The target is the biotin carboxyl carrier protein of acetyl-CoA carboxylase from Pseudomonadota.

Target sequence: MNLTHSDVKAILEIVNSAEHLDEIELVFAGLKLHVRRSAGGEPVSRSPAPASRPVASIPAPTAALQPASSAQPAAAELAPNEVAVRAPMLGTFYHSPSPGEKPFIEVGQRVKADDTVGVIEVMKLFNSIRAGVDGTVARIEAKNAALVEYDAPLVIIAKG

Starting minibinder: GPPPIPVIITLRFNRDRPATAREVLEIIEKIVNIFLRKGGKIRNPYFRRDSENRWQMRFFLEPA

Modelled complex:
């Protein structure tokens, strides 16, 4: 199976249509196709629009409204007994085996390491995602039908 | 039967205009469809971002 001139032309059109795509490398059956967008050198363009704002005085304090508050981002981290089930690849995450069916898991549900917590779809191929630990589902981070990247947190499980 | 053919697709994007995962998936699907039109089946897809602006898709192509 070989790439034809028509196939190579289709790949070039894909590169041209995606302006921020700089390079494609394709390896197939001993064939290596390497396409790069030509890098243009451009002189330093300028857009000088300087606005001067001299500030020379310190006014007396008036009744201020709010001081700055400090925040503790504890909600952004896992508790010591929590483990994140993470995406093994990029794809679309689903909570249930098919539309309209009961989800694999719900918040507060007890799970075992071999229990399925969801599926990731790419190119119409499905990968089952297992909990990997015994515990209780603390929360579900990834929304149903959401595109997730590799290592994105899907489900948080509290061990125990 | 004949062995599956490994396919590797690497995309690199401009750092000044990062691509979203959805945009990358759309580009990959267009490229993969070129292979699918020639006949065959995709097996064992693997797709992730390798670095800030570099993405890789791997799969095996089984001839029809």
């Amino acid at each position: 199976m070989n790439l034809t001139h028509s196939d190579v032309k289709a790949i070039l059109e894909i590169v041209n249509s995606a302006e921020h795509l700089d390079e494609i490398e394709l390896v197939f059956a001993g064939l290596k196709l390497h396409v790069r967008r030509s890098a243009g050198g451009e002189p330093v363009s300028r857009s000088p629009a300087p606005a001067s704002r001299p500030v020379a005085s310190i006014p007396a304090p008036t009744a201020a409204l709010q001081p700055a508050s400090s925040a503790q981002p504890a909600a952004a981290e896992l508790a010591p007994n929590e483990v994140a089930v993470r995406a093994p690849m990029l794809g679309t995450f689903y909570h249930s085996p098919s539309p309209g069916e009961k989800p694999f898991i719900e918040v507060g549900q007890r799970v075992k390491a071999d229990d399925t917590v969801g599926v990731i779809e790419v190119m119409k191929l499905f990968n089952s995602i297992r909990a990997g630990v015994d515990g209780t589902v603390a929360r579900i981070e990834a929304k149903n039908a959401a595109l997730v990247e590799y290592d994105a947190p899907l489900v948080i499980i509290a061990k125990g | 039967g004949p062995p599956p053919i490994p396919v590797i697709i690497t995309l690199r994007f401009n750092r000044d205009r990062p691509a979203t995962a959805r945009e990358v998936l759309e580009i990959i699907e267009k490229i993969v469809n070129i292979f699918l039109r020639k006949g065959g089946k995709i097996r064992n897809p693997y797709f992730r971002r390798d670095s800030e602006n570099r993405w890789q898709m791997r799969f095996f192509l089984e001839p029809a």

All structures here are models, and the effects on binding are predicted from them rather than measured.

## Design 1

E29Y+K30M is predicted to leave binding unchanged, so the starting design remains the baseline. In the binder's helix, Tyr29 keeps the glutamate's contact with target Met123 and adds a hydrogen bond to its backbone. Met30 rests against target Ile14, as the lysine did. Neither contact seems to need a charge.

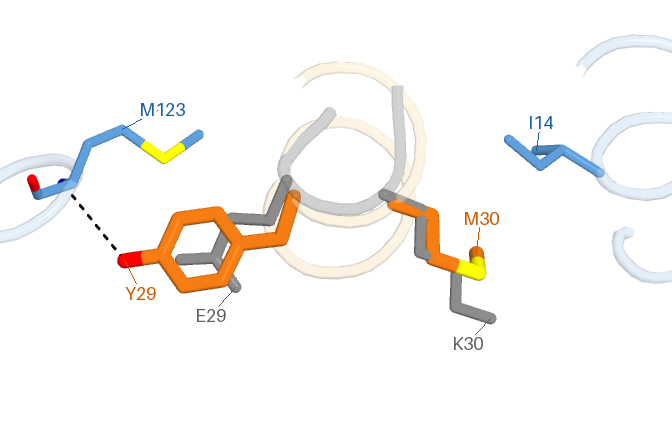
E29Y+K30M near target Ile14 and Met123, with old side chains gray, new ones orange and target residues blue. Throughout, dashed lines are the polar contacts of just the one model drawn; the text follows the consensus of the predictions, so the two can differ.

## Design 2

R22Y+L25K is predicted to be harmless and is not kept. Tyr22, in the helix, settles against target Leu147, which the arginine only grazed. Position 25 stays marginal, with the lysine just brushing target Thr92, Met123 and Leu147.

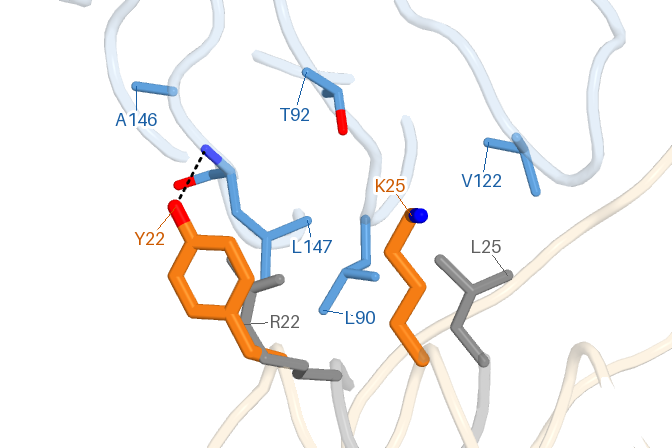
R22Y+L25K beside target Leu90, Val122 and Leu147.

## Design 3

E29F+F35M+F47K is predicted to impair binding and is dropped. In the helix, Phe29 loses target Met123, and Met35 keeps only Phe28 of the hydrophobic target cluster Leu3, Leu26 and Phe28. On the third strand, Lys47 gives up both packing and a backbone hydrogen bond with target Leu90, and nearby binder Arg49 loses its salt bridge to Glu149. Lost nonpolar contact is a plausible cause, though no single mutation can be blamed.

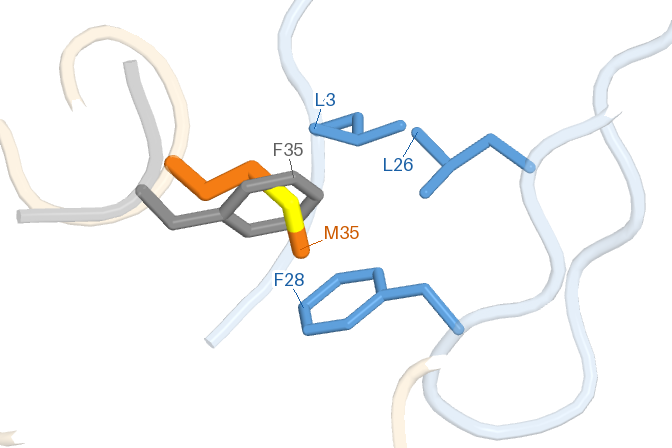
F35M beside target Leu3, Leu26 and Phe28, with the old binder laid onto the new pose.

## Design 4

T10N+I34V makes no predicted difference, and the baseline stands. Asn10, on the first strand, preserves the backbone hydrogen bond to target Glu25 and adds one through its side chain. In the helix, the shorter Val34 still meets target Asp7 but no longer Ala10.

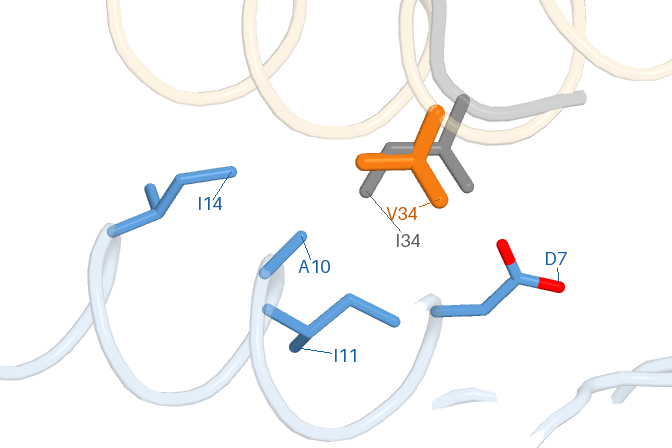
I34V facing target Asp7, Ala10, Ile11 and Ile14.

## Design 5

I8V+I28L+I34V is also predicted to be harmless and is set aside. Position 8 binds target Val27 through the backbone, which valine does as well as isoleucine. Leu28 slips back from target Met123, and Val34 again keeps Asp7. These small aliphatic swaps appear to be easily absorbed.

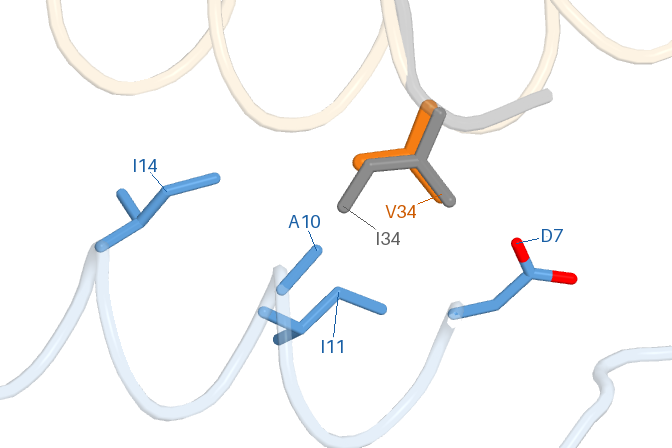
I34V near target Asp7, Ala10, Ile11 and Ile14.

## Design 6

With K30P+K38Y, predicted binding holds steady and the baseline stays. Tyr38 replaces the lysine's salt bridge to target Asp7 with a hydrogen bond and packing, while retaining the contacts with Met1 and the Asn2 backbone, so the charge seems dispensable. Pro30 still touches target Ile14, although proline normally strains a helix.

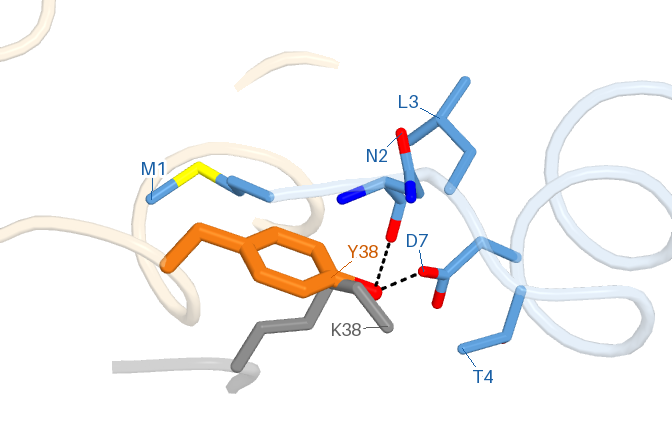
K38Y beside target Met1, Asn2 and Asp7.

## Design 7

F13Y+A19G+R48Q has no predicted effect on binding and is not adopted. At the end of the first strand, Tyr13 lies against target His20 and Leu21 as the phenylalanine did. Gly19 gives up a glancing loop contact with His20, and Gln48 largely withdraws from target Tyr150, suggesting that neither contact bears much load.

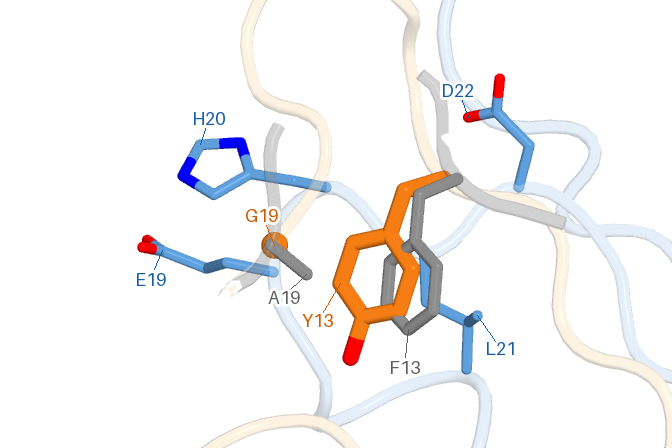
F13Y+A19G near target His20 and Leu21.

## Design 8

T10K+A19D+R48V is predicted to be harmless, leaving the baseline in place. Lys10 keeps the backbone bond to target Glu25 and lies along that residue without forming a salt bridge. Asp19 has no stable partner, and Val48 takes over the arginine's contact with target Tyr150.

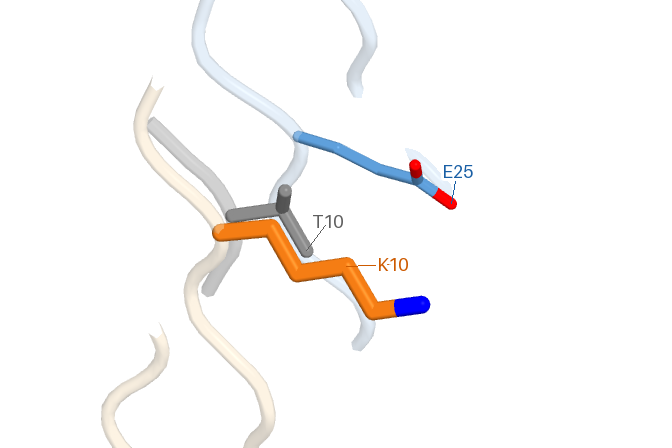
T10K next to target Glu25.

## Design 9

For I8V+T10N the prediction is again no change, and neither is carried forward. The backbone bonds to target Val27 and Glu25 persist, and Asn10 repeats its side-chain bond to Glu25. Strand pairing, more than side-chain identity, seems to matter at these positions.

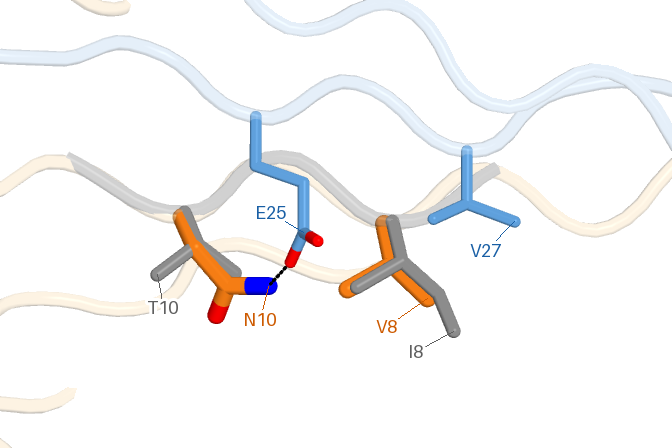
I8V+T10N opposite target Val27 and Glu25.

## Design 10

V32I+F47R is predicted to be harmful and is discarded. Ile32 loses the valine's helix contact with target Met123. Arg47 still leans on target Leu90 but lacks the backbone bond, and the binder's Pro45, Arg49 and Trp55 let go of Leu125, Glu149 and Leu90, respectively. As in design 3, a long cationic side chain at 47 may suit this nonpolar patch poorly, though V32I could contribute.

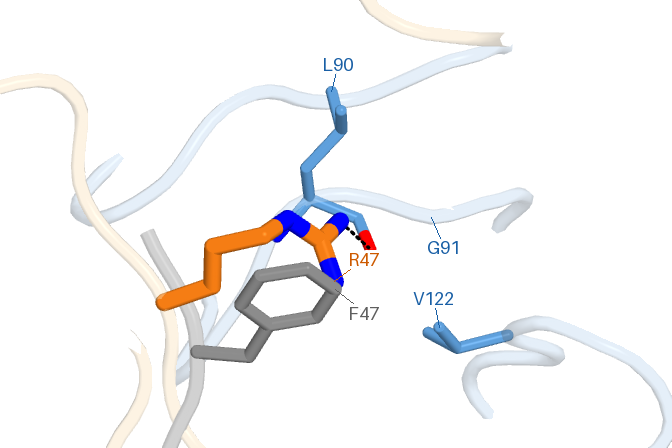
F47R beside target Leu90, Gly91 and Val122.

## Design 11

I9R+L11Y+R48V is predicted to impair binding severely and is rejected. The model cannot place this binder reliably, so its contacts are unknown. In the baseline, Ile9 meets target Leu26, and Leu11 meets Leu21 and Ile24. Since R48V was tolerated in design 8, the likely trouble is forcing a charge, a bulky polar ring, or both against this hydrophobic face.

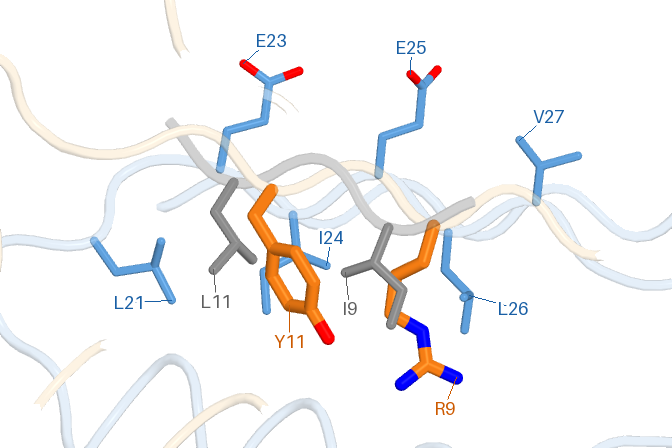
I9R+L11Y laid onto the baseline's pose, near target Leu21, Ile24 and Leu26.

## Design 12

I28F+E29M leaves predicted binding about where it was and is not kept. Phe28 loses target Met123, while Met29 maintains contact with it. Binder Phe47 also loses its backbone bond to Leu90, so losing that bond alone probably does not explain designs 3 and 10.

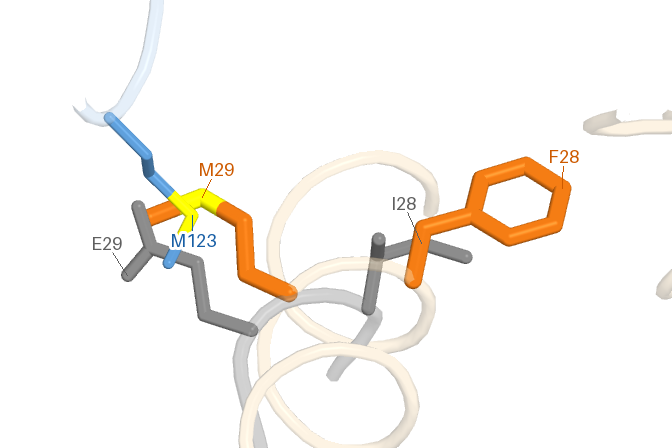
I28F+E29M around target Met123.

## Design 13

L11F+F13Y+R49Y is predicted to impair binding, so the baseline stays. Phe11 still contacts target Leu21 and Ile24, and Tyr13 still contacts His20 and Leu21. Tyr49, however, trades the salt bridge with target Glu149 for a faint touch on Tyr150, and binder Phe47 loses its bond to Leu90. The same bridge vanished in designs 3 and 10, which suggests that it matters, although extra bulk at 11 may also cost something.

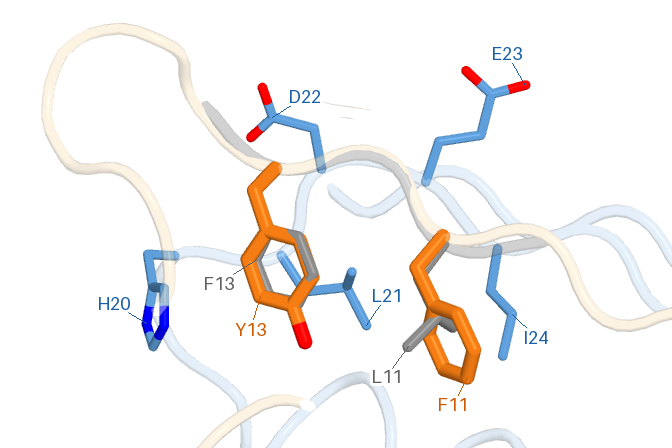
L11F+F13Y near target His20, Leu21 and Ile24, with the old binder laid onto the new pose.

## Design 14

F13Y+I31K is predicted to be very harmful and is dropped. No trustworthy binding arrangement emerges. F13Y was tolerated in design 7, so suspicion falls on Lys31. The original isoleucine only skims target Ile14 and Ile24, but a charge here could disrupt that nonpolar region or the binder's own core.

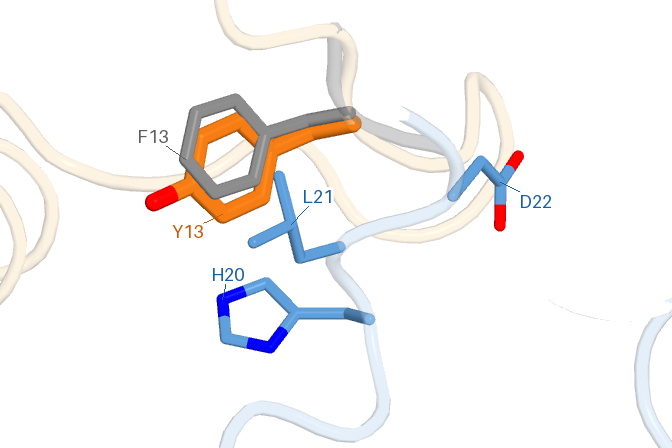
F13Y beside target His20, Leu21 and Asp22.

## Design 15

R17H+F47P is predicted to improve binding and becomes the baseline. Pro47 keeps the packing and backbone bond with target Leu90 and also reaches Met89 and Val122. The binder's Ala21 and Leu25 close on Leu90, while Ile42 picks up Met123 as Ile28 and Met57 release it. In the loop, His17 stays against target His20 but forfeits the arginine's salt bridge to Glu19. A compact nonpolar ring at 47 plausibly lets the surfaces seat more closely, but neither mutation was tried alone.

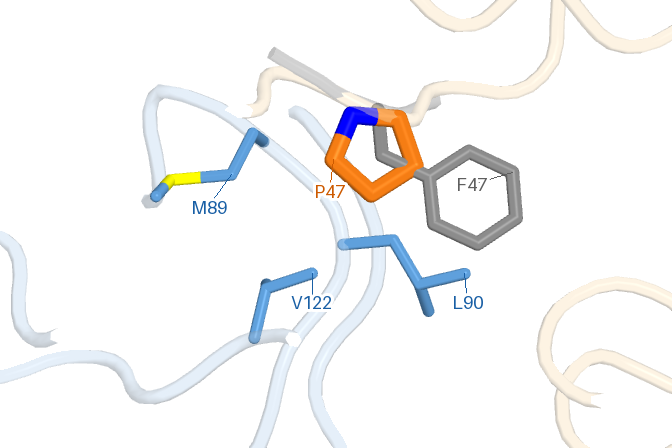
F47P beside target Met89, Leu90 and Val122, with the old binder laid onto the new pose.

## Design 16

I8V+I27L+I34V is predicted to be helpful and replaces design 15 as the baseline. Val8 retains the backbone bond to target Val27, and Val34 keeps Asp7, Ala10 and Ile11. In the helix, Leu27 holds target Ala18 but releases Leu21, while binder Ile9 gains contact with Ile24 and Leu26. These shifts do not clearly explain the gain. I8V and I34V appeared in neutral designs earlier, so I27L or the changed background may matter.

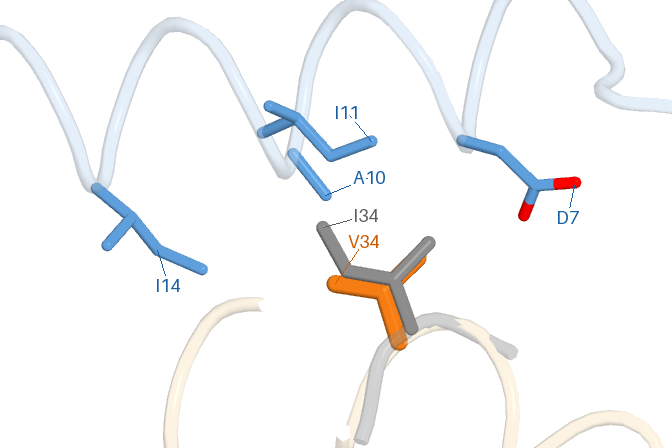
I34V against target Asp7, Ala10 and Ile11.

## What the predictions favor

Design 16 is the best overall. It carries I8V+R17H+I27L+I34V+F47P, has a confidently modelled interface and is predicted to bind far better than the start.

Final sequence: GPPPIPVVITLRFNRDHPATAREVLELIEKIVNVFLRKGGKIRNPYPRRDSENRWQMRFFLEPA

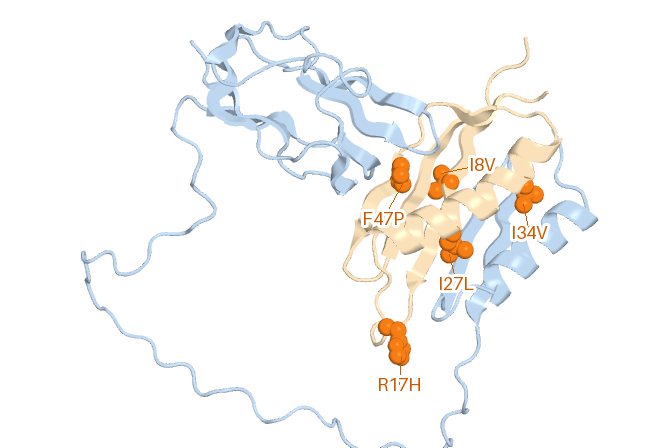
The final complex, with the target pale blue, the binder pale orange and the mutated side chains as orange spheres.

The predictions favor a binder strand that pairs with the target through backbone bonds at positions 8, 10, 12 and 14, with Arg12 forming salt bridges to target Asp22 and Glu23. Side chains can vary at 8 and 10, whereas 9 and 11 appear to need aliphatic residues against target Leu21, Ile24 and Leu26.

In the binder's helix, the favored pattern is Leu27 against target Ala18, a nonpolar residue at 31, Val32 against Met123, Val34 against Ala10 and Ile11, and aromatic Phe35 against Leu3, Leu26 and Phe28. At the other patch, it is a compact nonpolar residue at binder position 47, here proline, against target Met89, Leu90 and Val122, with Arg49 paired to Glu149.

The changes to avoid, each inferred from combined mutations, are positive charge at binder positions 9, 31 and 47, large rings at 11, and loss of Arg49. Extra hydrogen bonds from positions 10 and 29 bring no predicted gain.